A glutamate set among basic neighbors, an arginine and a lysine, marks this site on the ubiquitin-like modifier hub1. The site spans strands, nearby loops and one face of a helix.

Target sequence: MIEVLCNDRLGKKVRVKCMPDDTVGDFKKLVAAQTGTDPRRIVLKKWHSVFKDNITLADYEIHDGMSLEMYYS

The binder is an antibody Fv, with residues numbered sequentially along each chain.

Starting design: VH: QVQLVQSGAEVKKPGSSVKVSCKASGYNFNLQAINWVRQAPGQGLEYLGIIIPILDKTNYNEKFKGRVTITADKSTSTAYMELSSLRSEDTAVYYCARSLPYESPEEDGFSVWGQGTMVTVSS VL: DVVMTQSPLSLPVTLGQPASISCRSSQSLLSGFGFSELYWFQQRPGQSPRRLIYQAGNRYSGVPDRFSGSGSGTDFTLKISRVEAEDVGVYYCMQDRKLPYTFGQGTKLEIK

Predicted starting complex, target first:
Amino acid sequence: MIEVLCNDRLGKKVRVKCMPDDTVGDFKKLVAAQTGTDPRRIVLKKWHSVFKDNITLADYEIHDGMSLEMYYS
Amino acid sequence: QVQLVQSGAEVKKPGSSVKVSCKASGYNFNLQAINWVRQAPGQGLEYLGIIIPILDKTNYNEKFKGRVTITADKSTSTAYMELSSLRSEDTAVYYCARSLPYESPEEDGFSVWGQGTMVTVSS
Amino acid sequence: DVVMTQSPLSLPVTLGQPASISCRSSQSLLSGFGFSELYWFQQRPGQSPRRLIYQAGNRYSGVPDRFSGSGSGTDFTLKISRVEAEDVGVYYCMQDRKLPYTFGQGTKLEIK
């Protein structure tokens, strides 16, 4: 179990409990569960990199305590 | 009101299986996780596993070596725990408890518990 | 697995006196954001476990303020400042930092 923080451009923060073997798509579903939004509209970024849905959090080296940038498309 | 209501007590023979239900009401079943915990008479709490319905994902305590199967029916807001190859030491009260996949004051941890289901395994 | 060790396992207390229960984990329960993922539950005789403390030190709504939690990392304490008759039961610590989630053995609180 790891925790990952998502920050949107409006200053809202979502801290999500997840597993390293969850995909980015799975993670977006968890974020959407808390925010009441469509997970298909969520875009996650770190250091100018946009994360693709089918790759795991572990494969992107997203670790416990990391912050990601969140945008809506 | 958030509530978890479990199925009734069961008496089973060794080698058989039991399936306990946990019906959720008062919240969106798909947005939360259901955990299963058991307690043998006079003993402590023991964790069995978790299901996260929105992901269709489960995780099991390896101690049970594949004897535990946890499922969910989103249409009825009901989670199930099935324990196979029953032994007398599986006699226990089985609880479901919800958790959240995110930080929420007052709702962190196992904030809501079912009433428990007594399963007795005897020859 | 993370091993959770409670002490004492049996705690007889005189009404109105303080009680203290220790819980130690075999691994740090600190998240990457500095919160200890340690929870306390109360189980009264014949009942389901009831939520008491989240993240080591926070009372759930409806929990009397005579209950307090403290500690961080691996070493945690639940205190009852003045024990009342309704406090009889078994107290469990739990971690949700790593799967499988694990509980302490329980501490049975009884009135002398």
């Amino acid at each position: 179990m790891i925790e990952v923080l998502c920050n949107d451009r409006l200053g809202k923060k979502v801290r999500v409990k997840c597993m390293p073997d969850d995909t980015v798509g799975d993670f977006k579903k968890l974020v959407a569960a808390q925010t009441g939004t469509d997970p298909r509209r969520i875009v996650l970024k770190k250091w100018h990199s946009v994360f693709k849905d089918n790759i795991t959090l572990a494969d992107y080296e997203i670790h416990d305590g990391m912050s990601l940038e969140m945008y809506y498309s | 009101q958030v509530q978890l209501v479990q199925s009734g007590a069961e008496v089973k023979k060794p080698g058989s299986s039991v399936k306990v239900s946990c019906k959720a009401s008062g919240y969106n079943f798909n947005l939360q996780a259901i955990n299963w915990v058991r307690q043998a008479p006079g003993q402590g709490l023991e964790y069995l596993g978790i299901i996260i319905p929105i992901l269709d994902k489960t995780n099991y305590n390896e101690k049970f070596k594949g004897r535990v199967t946890i499922t969910a029916d989103k249409s009825t807001s009901t989670a199930y725990m099935e324990l196979s190859s029953l032994r007398s030491e599986d006699t226990a009260v089985y609880y479901c408890a919800r958790s959240l996949p995110y930080e929420s004051p007052e709702e962190d941890g196992f904030s809501v518990w079912g009433q428990g289901t007594m399963v007795t395994v005897s020859s | 697995d993370v091993v959770m060790t409670q002490s004492p396992l049996s705690l007889p207390v005189t009404l109105g006196q303080p009680a203290s229960i220790s819980c130690r984990s075999s691994q740090s329960l600190l998240s990457g954001f500095g919160f200890s993922e340690l929870y306390w539950f109360q189980q009264r005789p014949g009942q389901s476990p009831r939520r008491l403390i989240y993240q080591a030190g926070n009372r759930y709504s409806g929990v009397p303020d005579r209950f307090s939690g403290s500690g961080s990392g691996t070493d945690f304490t639940l205190k009852i400042s003045r024990v009342e008759a309704e406090d009889v039961g078994v107290y469990y610590c739990m971690q949700d930092r790593k799967l499988p989630y694990t509980f302490g053995q329980g501490t049975k609180l009884e009135i002398k």

All structures here are computed, and every effect on binding is judged by scoring the modelled interface, not by measurement. Each candidate is compared with the reference, the best design so far.

Problem: What does heavy p.Ile54Arg do in CDR-H2?

Solution: Predicted binding is reduced. The isoleucine rests against target Lys29 in the helix, whereas the arginine candidate has no reliable placement. Repulsion between the two positive side chains is a possible cause.

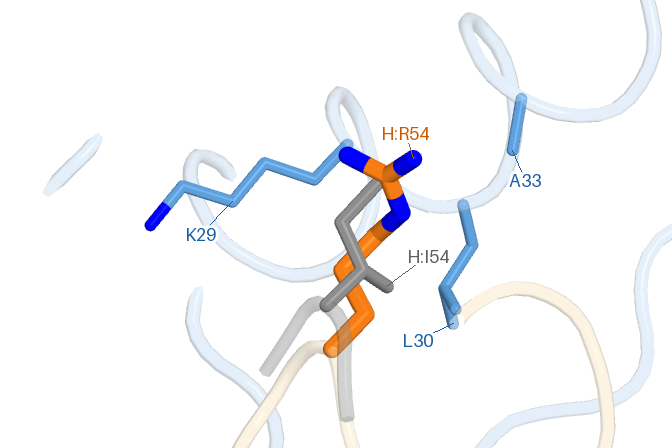
Heavy p.Ile54Arg near target Lys29, Leu30 and Ala33, with the old side chain gray, the new one orange and target residues blue. Only one of the repeated predictions is pictured each time, with dashes for its possible hydrogen bonds; a bond that most other predictions lack is treated as absent in the text.

Problem: How does heavy p.Leu55Trp fare next door?

Solution: It is far inferior by the score. Leucine fits against target Asp26, Lys29 and Leu30. With tryptophan the modelled arrangement is uncertain, perhaps because the double ring is too bulky.

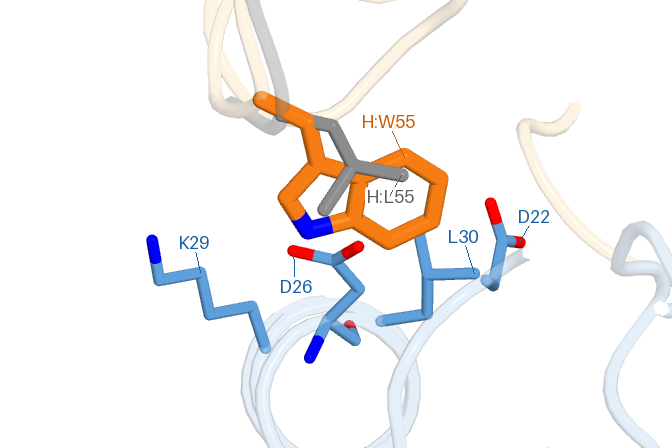
Heavy p.Leu55Trp, overlaid on the earlier design's pose, with target Asp22, Asp26, Lys29 and Leu30.

Problem: What follows from light p.Arg97Met in CDR-L3?

Solution: Predicted binding is essentially unchanged, so the reference stays. Arginine forms a salt bridge with target Asp64 and hydrogen-bonds to the backbone of target Met1. Methionine loses the bridge but bonds to Met1 backbone to backbone, suggesting the charge is dispensable.

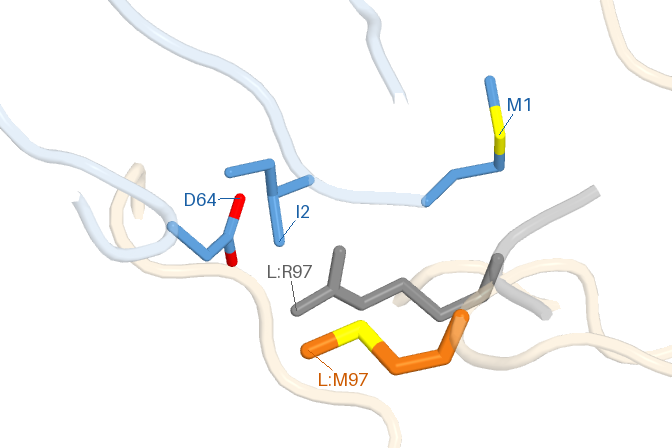
Light p.Arg97Met with target Met1, Ile2 and Asp64.

Problem: What is the effect of light p.Gly32Ile in CDR-L1?

Solution: The mutation is expected to hurt. Glycine makes a backbone hydrogen bond with target Asp64, while the candidate cannot be placed with confidence. A branched side chain may crowd or distort this loop.

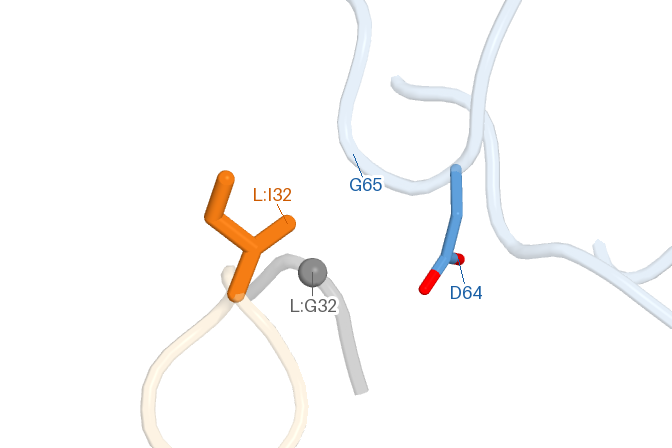
Light p.Gly32Ile beside target Asp64 and Gly65.

Problem: How does an acid, heavy p.Ile54Asp, compare?

Solution: It is inferior by the score. Aspartate could in principle pair with target Lys29, but no dependable pose replaces the isoleucine's packing. Since both charges do worse, nonpolar contact seems preferable here.

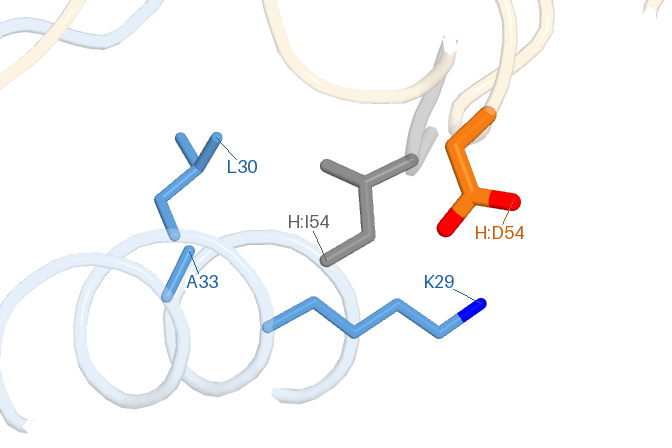
Heavy p.Ile54Asp with target Lys29, Leu30 and Ala33.

Problem: What happens with light p.Phe33Asp in CDR-L1?

Solution: Predicted binding falls. The ring lies across target Glu3, Val4, Leu5, Arg15 and Gly65. Aspartate's position is unresolved, but it would offer less surface and bring negative charge toward Glu3.

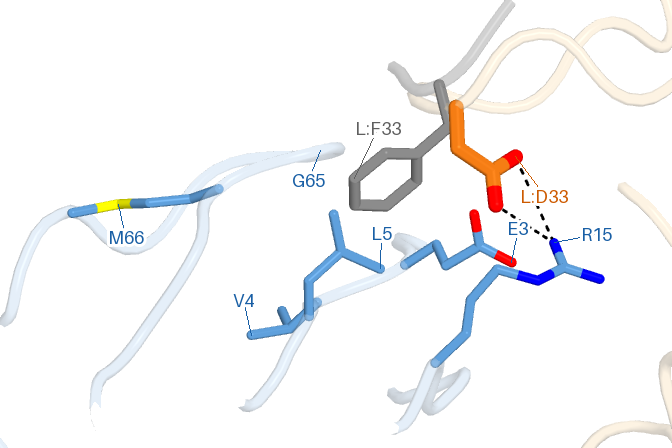
Light p.Phe33Asp with target Glu3, Val4, Leu5, Arg15 and Gly65.

Problem: Does heavy p.Glu103Asp in CDR-H3 make a difference?

Solution: The candidate is about level by the score and is not kept. Glutamate has a salt bridge and a backbone hydrogen bond with target Arg15, but sits near the like-charged target Glu3. The shorter aspartate holds no consistent contact, so lost attraction and relieved repulsion may cancel.

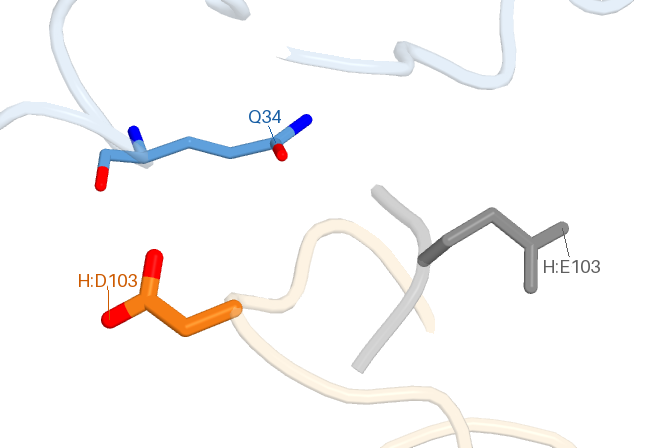
Heavy p.Glu103Asp, with the old binder overlaid on the new pose, and target Gln34.

Problem: Where does heavy p.Leu55Asp rank?

Solution: It is inferior to the reference by the score. Leucine's helix contacts give way to an uncertain pose. A carboxylate probably suits neither the acidic target Asp26 nor the nonpolar target Leu30.

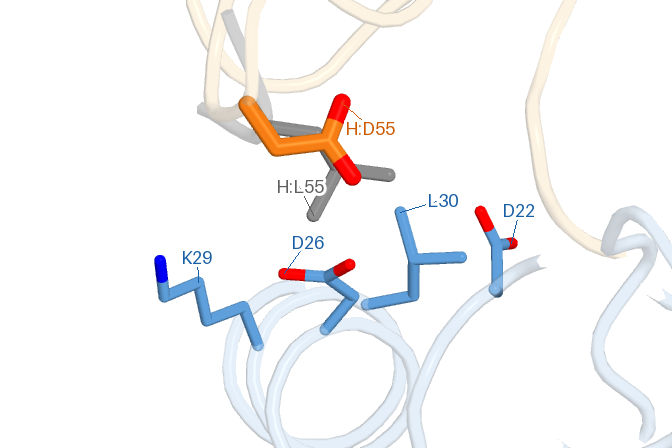
Heavy p.Leu55Asp with target Asp22, Asp26, Lys29 and Leu30.

Problem: What does a different ring, light p.Phe33His, do?

Solution: It reduces predicted binding. Phenylalanine's broad contact around target Leu5 has no trustworthy counterpart in the new model. Histidine is smaller and more polar, so aromatic character alone appears insufficient.

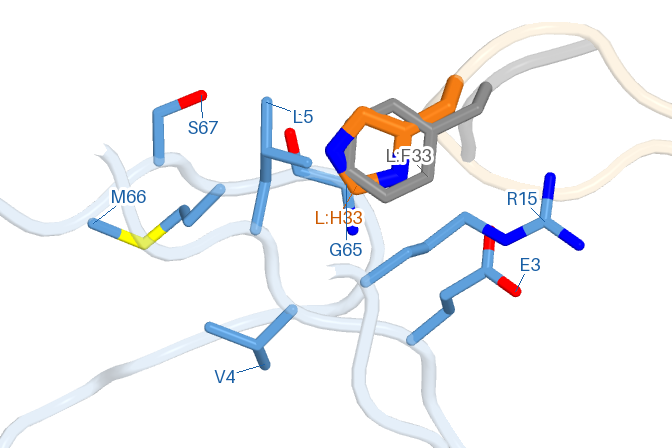
Light p.Phe33His near target Glu3, Leu5, Arg15 and Gly65.

Problem: What comes of heavy p.Leu55Val?

Solution: Predicted binding is much the same, and leucine stays. Valine touches the same target residues, Asp26, Lys29 and Leu30. Together with the tryptophan and aspartate results, this points to a modestly sized aliphatic side chain.

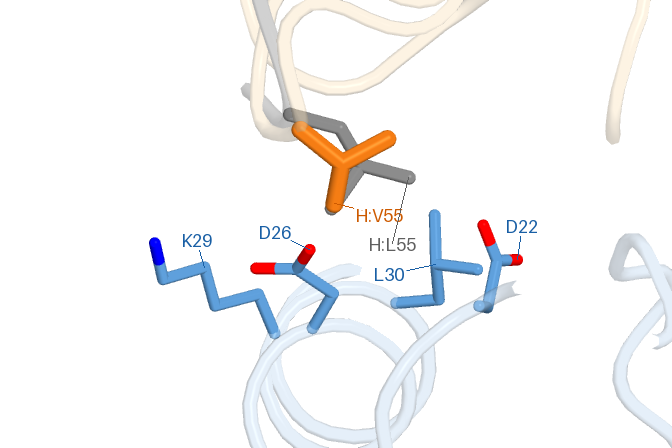
Heavy p.Leu55Val with target Asp22, Asp26, Lys29 and Leu30.

Problem: How does heavy p.Glu103Tyr fare?

Solution: Predicted binding is improved, and this candidate becomes the reference. Glutamate's bonds to target Arg15 disappear, as does its charge near target Glu3, while tyrosine only grazes target Lys17. Removing the acid may help, but these contacts do not fully explain the gain.

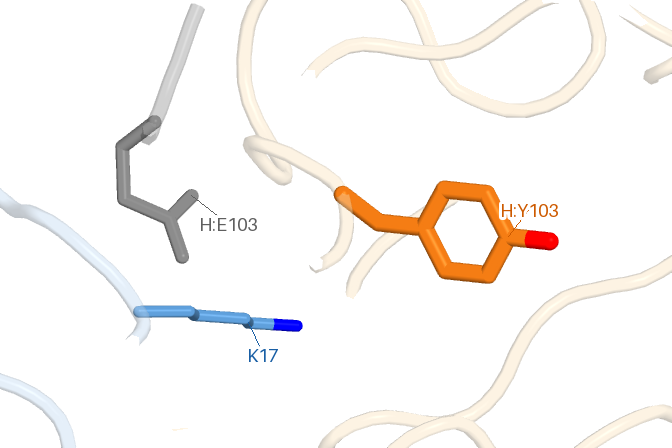
Heavy p.Glu103Tyr, with the old binder overlaid on the new pose, and target Lys17.

Problem: What does reversing a charge with light p.Glu37Arg do in CDR-L1?

Solution: The mutation is expected to help and is carried forward. In the reference, glutamate pairs with target Lys17 but lies close to target Glu3. Arginine instead forms a salt bridge with Glu3 and leans against Lys17 despite their shared charge, apparently a favorable trade. Light Leu99 also gains contact with target Met1.

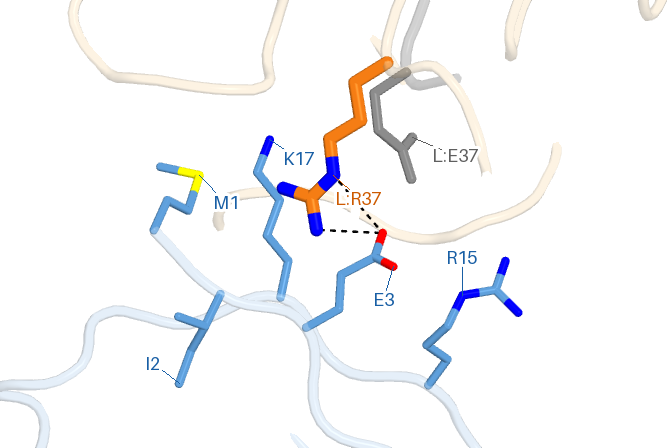
Light p.Glu37Arg with target Met1, Glu3, Arg15 and Lys17.

Problem: What is the result of light p.Phe33Val?

Solution: Predicted binding is reduced. Valine still meets target Glu3, Leu5 and Arg15, but no longer reaches Val4 or Gly65. Being nonpolar is seemingly not enough without the ring's breadth.

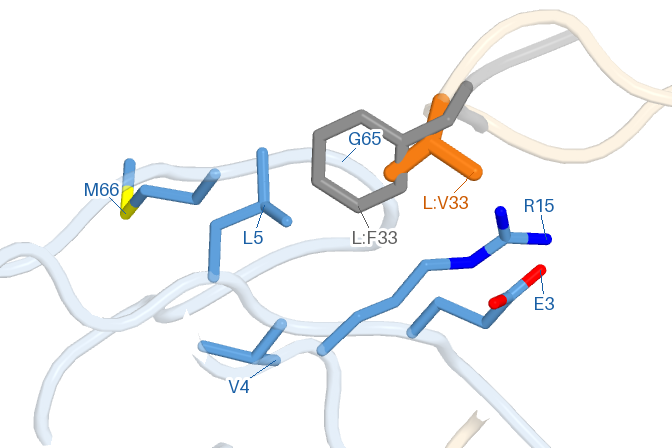
Light p.Phe33Val with target Glu3, Val4, Leu5, Arg15 and Gly65.

Problem: How does light p.Phe35Tyr in CDR-L1 compare?

Solution: It is superior by the score and becomes the reference. Phenylalanine lies against target Arg15, whereas tyrosine rests on target Glu3 and hydrogen-bonds to it, plausibly through the added hydroxyl.

Other contacts shift too, so that bond may not be the whole reason. Heavy Lys57 trades its salt bridge with target Asp26 for one with Asp21 and settles against target Met19 and Asp22. Heavy Ile54 leaves target Lys29, and light Ser31 loses its hydrogen bond to target Glu3.

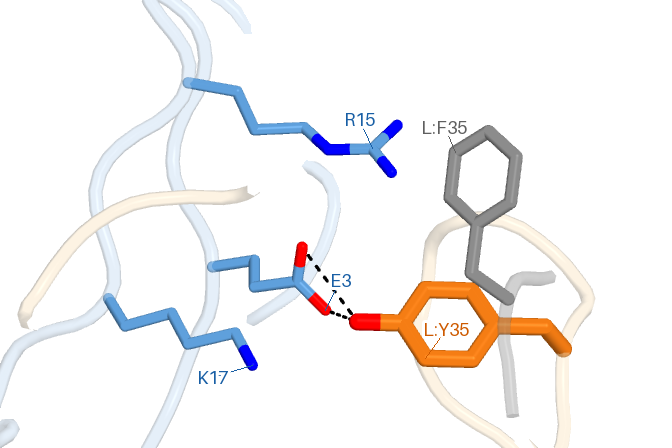
Light p.Phe35Tyr with target Glu3, Arg15 and Lys17.

Problem: What follows from light p.Arg37Val?

Solution: Predicted binding is greatly reduced. Arginine pairs with target Glu3 and, in this reference, hydrogen-bonds to the backbone of target Met1. Valine makes no lasting contact, and those losses probably outweigh any relief of repulsion from target Lys17.

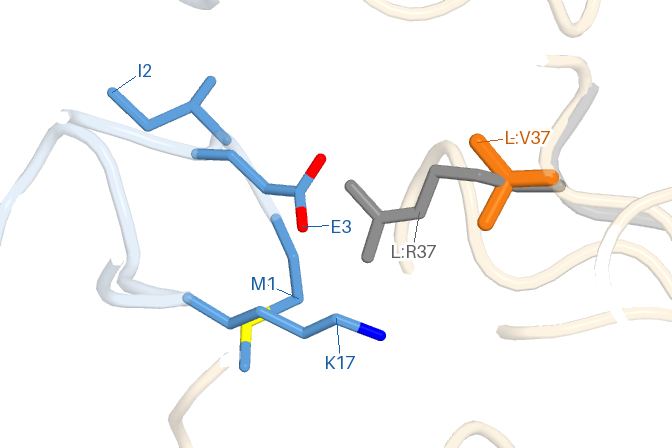
Light p.Arg37Val with target Met1, Ile2, Glu3 and Lys17.

Problem: What does heavy p.Tyr102Gly do in CDR-H3?

Solution: It is expected to hurt. Tyrosine sits against target Gln34, while glycine merely brushes target Arg15, Val16, Lys17 and Gln34. Light Tyr101 also loses touch with target Met1. Lost packing and a more flexible loop may both contribute.

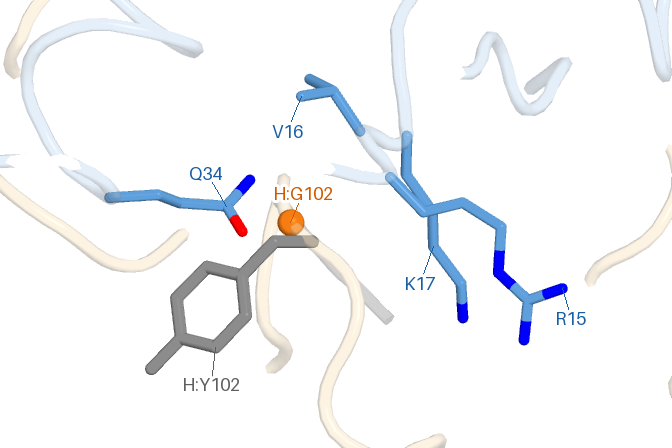
Heavy p.Tyr102Gly with target Arg15, Val16, Lys17 and Gln34.

The best design overall carries heavy p.Glu103Tyr, light p.Glu37Arg and light p.Phe35Tyr. It is far superior to the start by the score, and its interface is predicted with confidence.

Final design: VH: QVQLVQSGAEVKKPGSSVKVSCKASGYNFNLQAINWVRQAPGQGLEYLGIIIPILDKTNYNEKFKGRVTITADKSTSTAYMELSSLRSEDTAVYYCARSLPYYSPEEDGFSVWGQGTMVTVSS VL: DVVMTQSPLSLPVTLGQPASISCRSSQSLLSGFGYSRLYWFQQRPGQSPRRLIYQAGNRYSGVPDRFSGSGSGTDFTLKISRVEAEDVGVYYCMQDRKLPYTFGQGTKLEIK

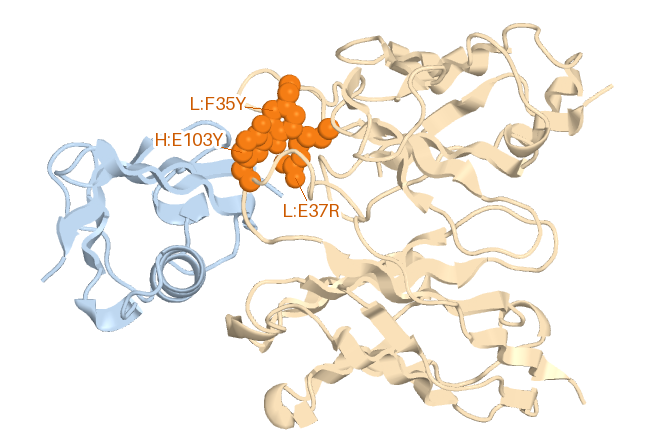
The whole final complex, with the target pale blue, the binder pale orange and side chains that differ from the start as orange spheres.

The predictions favor a binder that complements target Glu3, with arginine at light 37 for a salt bridge and tyrosine at light 35 for a hydrogen bond. Nearby, they prefer the broad nonpolar ring of light Phe33 over target Leu5, with glycine at light 32. At heavy 103 they favor tyrosine over an acid; in the final model it lies against target Arg15 and bonds to it backbone to backbone. Target Lys17 is met by the charge of heavy Asp108 and the backbone of heavy Pro101.

Along the helix, the predictions favor leucine or valine at heavy 55 and tyrosine at heavy 102, while at the other side of the site light 97 tolerates methionine in place of arginine. The changes they argue against are charge at heavy 54, great bulk or an acid at heavy 55, a branched residue at light 32, smaller or more polar residues at light 33, and loss of the long side chains at light 37 and heavy 102.